Target, a DUF5689 domain-containing protein from Paludibacter: MKQKFVMGLMLLSVLLLSSCQKDTWRQGTLDYKFTPTTSRTGYFEERQVAYPEDISITGYANQINDFSFLGSVVEVTGDLVAGDVIRGLVIDIDGLEPYTFSNIPVYKNGEVITIADSRNNVAFYNFMMNAFNHMRNTGKQDIIVSAYLQDRYGYAVPGARVEVNIYNDLDVNVND

Starting binder, a nanobody: EVQLVESGGGLVQAGGSLRLSCVASGITEMSPYMAWYRQPPGNERDWVATIQNDRTKYADSVKGRFTVSRDNAKNTLYLQMNSLEPEDTATYYCWDARFVIWGQGTLVTVSS

The site is a set of strands and their adjoining loops. On the target, Tyr43, Val90 and Tyr148 offer packing surfaces, Glu45 and Asp92 supply negative charge, and Ser146 and exposed backbone offer hydrogen bonds. The nanobody meets them with all three CDR loops, while its framework Trp47 rests on target Glu97 and Pro98. Numbering runs sequentially along each chain, not by an antibody scheme.

All structures and outcomes here are computed, not measured. Each variant is built on and compared with the baseline, the best design so far.

Met30→Pro, in CDR1, is superior by the score and enters the baseline. Neither side chain keeps a steady hold on the target, so contacts do not explain the gain. Proline restricts the backbone and may favor a useful loop shape.

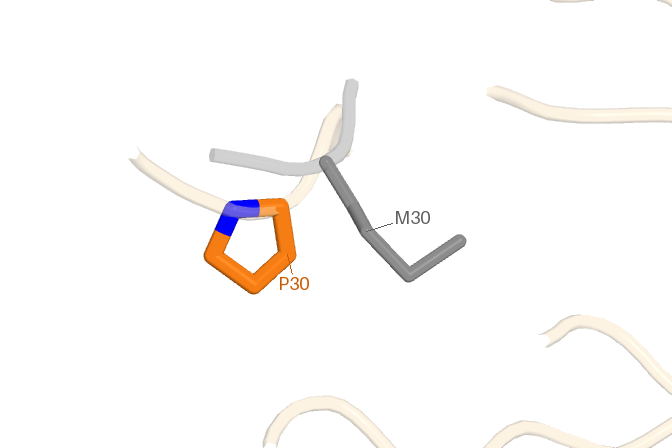
Met30→Pro, with the old side chain gray and the new one orange; target residues, blue in close-ups, are too distant to appear here. In every panel, a dashed line is a polar contact in that particular model; the description keeps to bonds found in a majority of the models.

Tyr33→Phe, also in CDR1, is far inferior by the score. Tyrosine lies against target Val90, and with phenylalanine the nanobody cannot be placed reliably. Only the hydroxyl is removed, which suggests a polar role. Tyr33 does hydrogen-bond to target Asp92 in the starting model, although that bond is not evident in the baseline.

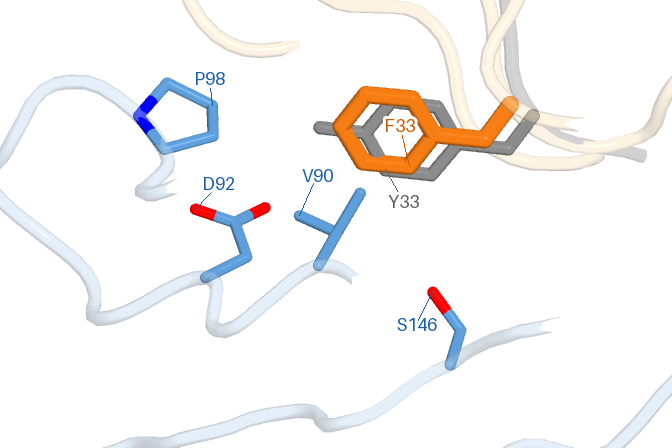
Tyr33→Phe beside target Val90, Asp92, Pro98 and Ser146.

In CDR3, Ala97→Val gives a markedly inferior variant. Alanine only grazes target Arg87, Gly88 and Tyr148, and valine leaves the binding mode uncertain. A side chain that branches so near the backbone may fit this space poorly.

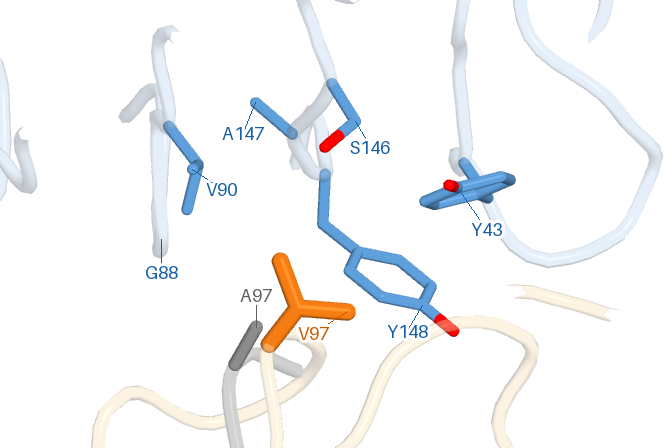
Ala97→Val among target Gly88, Val90, Ser146 and Tyr148.

The CDR2 edit Gln52→Ile is far inferior by the score. Glutamine hydrogen-bonds to target Tyr43, Glu45 and Ser146. Isoleucine's hydrocarbon side chain can make none of these bonds, which probably explains why no convincing complex emerges.

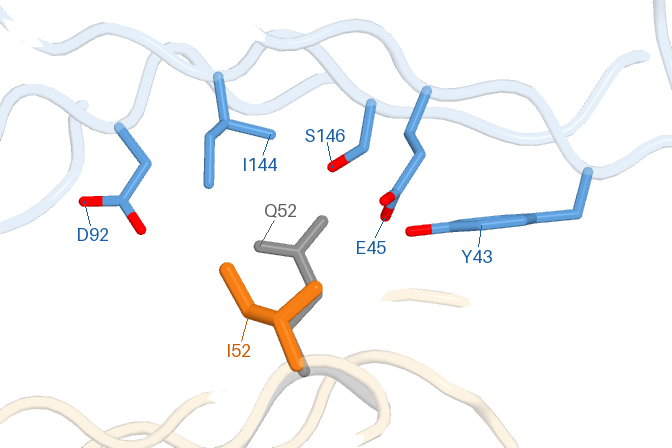
Gln52→Ile facing target Tyr43, Glu45 and Ser146.

Lys57→Arg, in CDR2, scores about level with the baseline, so lysine stays. Both residues form a salt bridge with target Asp92 and hydrogen-bond to the backbone of target Ile93 and Leu96. Arginine also packs against Asp92 and pairs with target Asp94, but lysine apparently already supplies what this acidic patch needs.

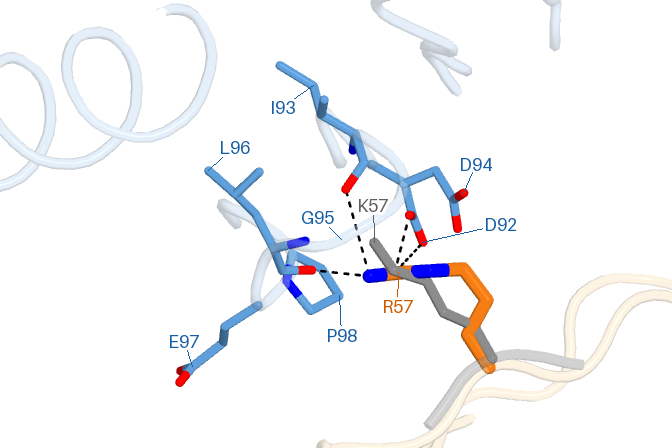
Lys57→Arg with target Asp92, Ile93, Asp94 and Leu96.

Tyr33→Met is inferior by a wide margin. The ring that meets target Val90 becomes a flexible chain, and the model settles on no dependable arrangement. Hydrophobic character alone seems insufficient here.

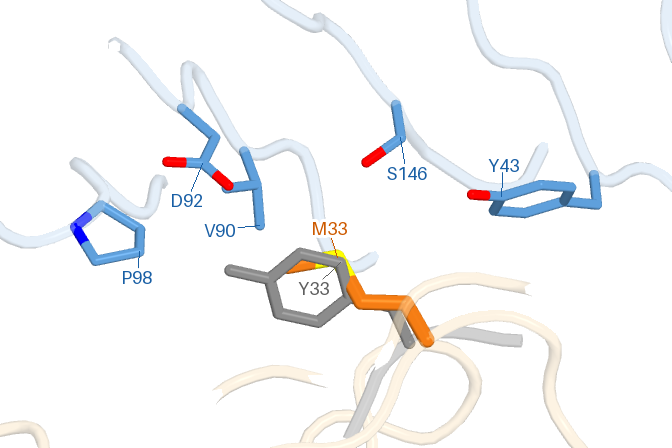
Tyr33→Met near target Tyr43, Val90 and Asp92.

With Asn53→Gly, in CDR2, the variant is far inferior by the score. Asparagine hydrogen-bonds to target Glu45, whereas the glycine variant has no well-defined position on the target. Glycine both removes the side chain and loosens the backbone next to binder Gln52, and either effect could contribute.

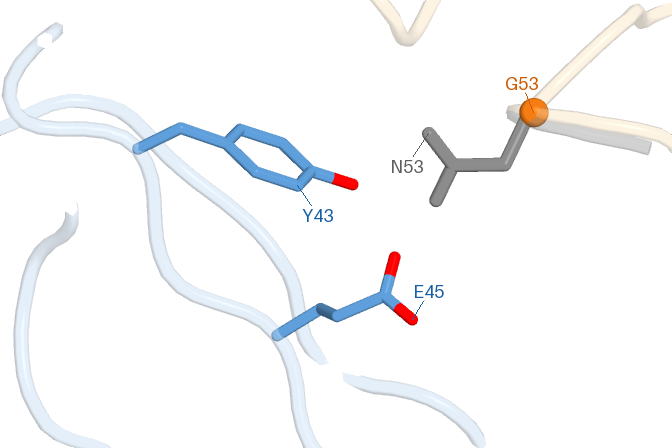
Asn53→Gly opposite target Tyr43 and Glu45.

Phe99→Asp, in CDR3, leaves the score essentially unchanged and is not kept. This position hydrogen-bonds to target Arg87 through its own backbone, so the bond survives even a swap from aromatic to acidic.

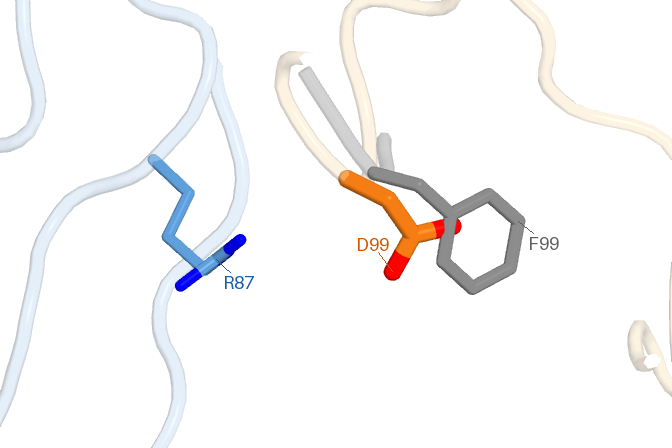
Phe99→Asp next to target Arg87.

Tyr33→Pro proves far inferior to the baseline. Proline removes the aromatic ring that rests on target Val90, along with its hydroxyl, and no trustworthy complex is predicted. Backbone strain may add to the cost, but the loss shared with phenylalanine and methionine is the hydroxyl.

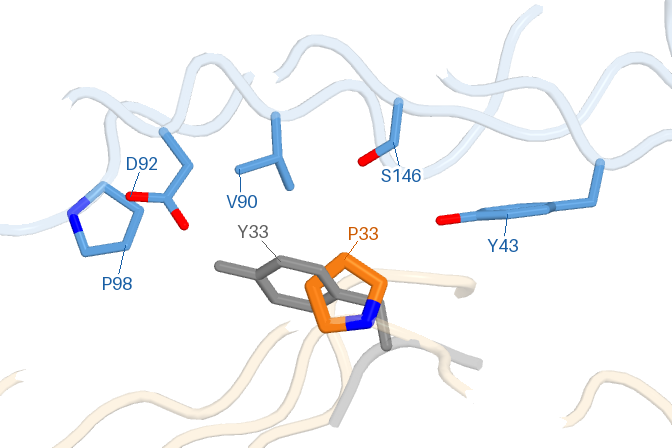
Tyr33→Pro with target Tyr43, Val90, Asp92 and Pro98.

Ala97→Gln is far superior by the score and is carried forward. Where alanine hardly reached the target, glutamine packs against target Gly88 and Tyr148 and hydrogen-bonds to the backbone of Gly88 and Ser146, as well as to the Ser146 side chain. Unlike valine, it has a slender stem and a polar tip, which plausibly let it reach these partners without crowding.

Other contacts shift too. Binder Arg55 trades its salt bridge with target Glu45 for one with Asp92, binder Arg98 gains packing against target Thr41, and binder Trp95 loses its packing against target Thr100.

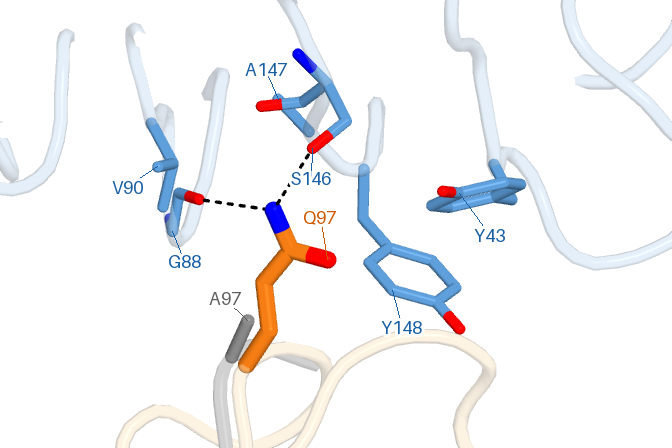
Ala97→Gln amid target Gly88, Val90, Ser146 and Tyr148.

Against this baseline, Gln97→Ser is greatly inferior. Glutamine's hydrogen bonds and packing disappear, and serine merely brushes target Arg87, Gly88 and Tyr148, as alanine did. Polarity appears to help only when it comes with enough reach.

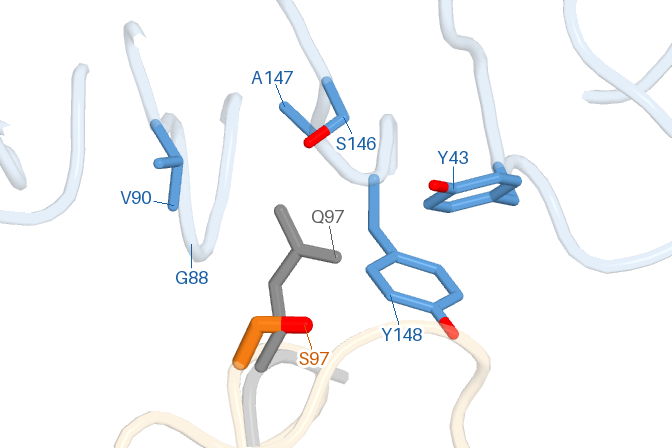
Gln97→Ser with target Gly88, Ser146 and Tyr148.

Asn53→Tyr is inferior by the score. The hydrogen bond to target Glu45 gives way to packing against target Tyr43. Binder Gln97 gains contact with target Val90, but binder Gln52 loses its bond to target Ser146, and binder Arg55 its salt bridge to target Asp92. The bulky ring may unsettle its polar neighbors.

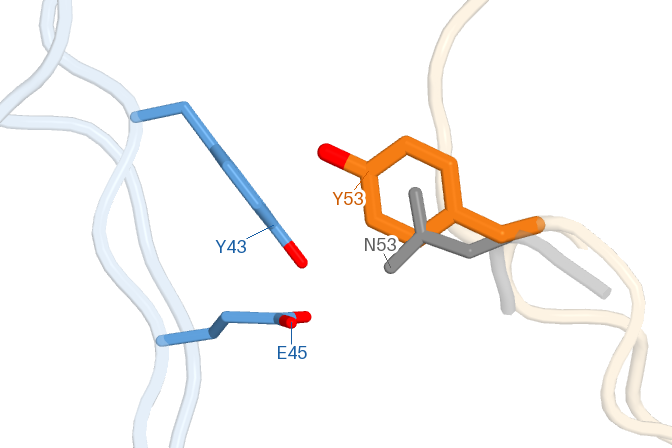
Asn53→Tyr beside target Tyr43 and Glu45.

Pro32→Ile, in CDR1, yields a far superior variant, which becomes the baseline. Both residues lie against target Tyr43, so the contacts offer no clear explanation. Isoleucine may cover the ring better or let the loop relax. Binder Asn53 also loses its hydrogen bond to target Glu45, which suggests that this bond alone does not explain why asparagine outscored glycine and tyrosine.

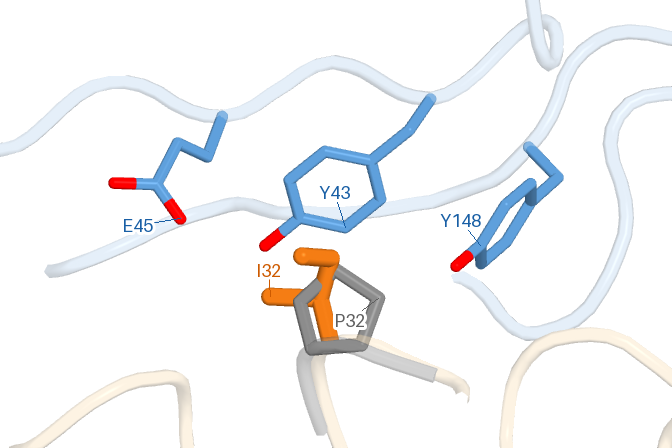
Pro32→Ile near target Tyr43, Glu45 and Tyr148.

By the score, Arg98→His in CDR3 is neither superior nor inferior, and arginine remains. Either side chain leans on target Tyr148, so a flat packing surface may matter more here than a full positive charge.

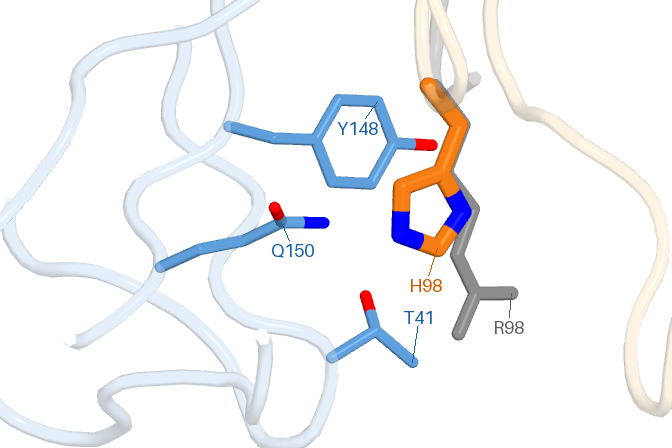
Arg98→His with target Thr41, Tyr148 and Gln150.

Thr50→Phe, in CDR2, roughly ties with the baseline and is set aside. Threonine skims target Asp92 and Pro98, while phenylalanine packs against both. Any benefit from covering the proline may be offset by placing a nonpolar ring beside a charged carboxylate.

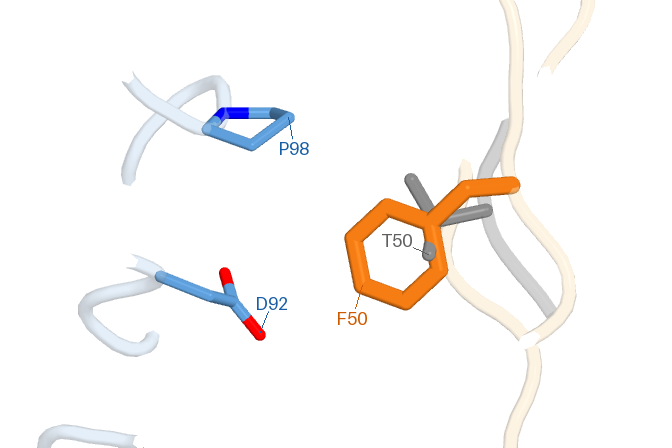
Thr50→Phe facing target Asp92 and Pro98.

The CDR3 edit Val100→Gln is inferior by the score. Valine sits against target Arg87, whereas glutamine packs against target Gly88 and hydrogen-bonds to its backbone. The new bond may not repay the lost packing and the cost of stripping water from an amide.

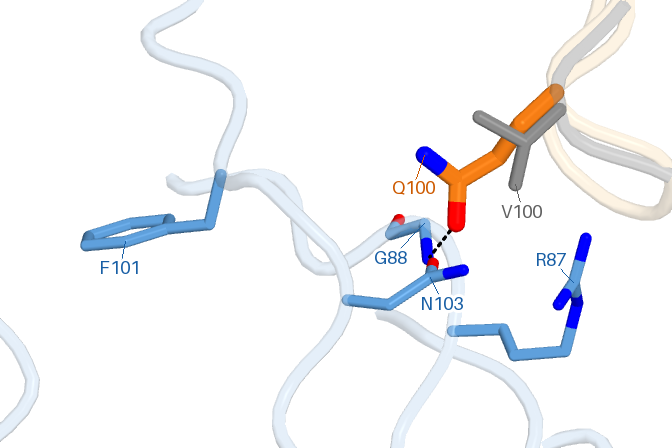
Val100→Gln alongside target Arg87, Gly88, Phe101 and Asn103.

Ser31→Asp, in CDR1, comes out inferior to the baseline. Serine lightly touches target Tyr148, and aspartate finds no lasting partner. So small a contact explains little, though an added negative charge may be unwelcome near a site rich in acidic residues.

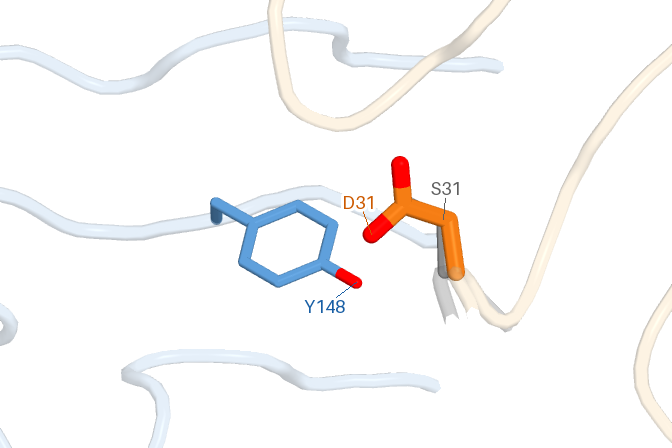
Ser31→Asp near target Tyr148.

The best design is Met30→Pro + Pro32→Ile + Ala97→Gln. It is far superior to the start by the score, and its interface is predicted with confidence.

Final sequence: EVQLVESGGGLVQAGGSLRLSCVASGITEPSIYMAWYRQPPGNERDWVATIQNDRTKYADSVKGRFTVSRDNAKNTLYLQMNSLEPEDTATYYCWDQRFVIWGQGTLVTVSS

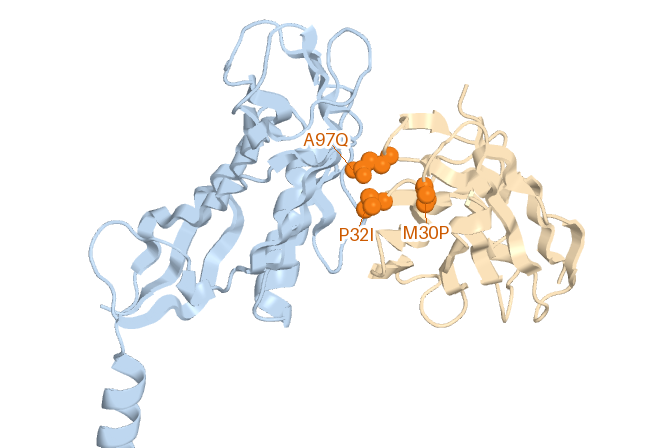
The whole final complex, with the target pale blue, the binder pale orange, and binder Pro30, Ile32 and Gln97 as orange spheres.

For this target, the predictions favor polar side chains that reach specific partners, surrounded by nonpolar packing. On the binder, that means glutamine at 97 to reach target Gly88 and Ser146, glutamine at 52 to bond with target Tyr43 and Glu45, and tyrosine at 33, hydroxyl included, over target Val90. They also favor isoleucine at 32 against target Tyr43 and valine at 100 against target Arg87. Proline at 30 and asparagine at 53 are preferred as well, possibly for loop shape.

Target Asp92 is met by positive charge, from binder Arg55 and from either lysine or arginine at 57. Binder Trp47 and Trp95 add packing and binder Glu29 pairs with target Arg40, although no variant tests these three or Arg55. Binder positions 50, 98 and 99 each tolerate the one substitution tried.

The predictions argue against replacing binder Tyr33, making 52 nonpolar, putting a short or β-branched residue at 97, using glycine or a bulky ring at 53, or placing aspartate at 31 or glutamine at 100. Extra contacts alone, as at 50 and 57, do not ensure better predicted binding.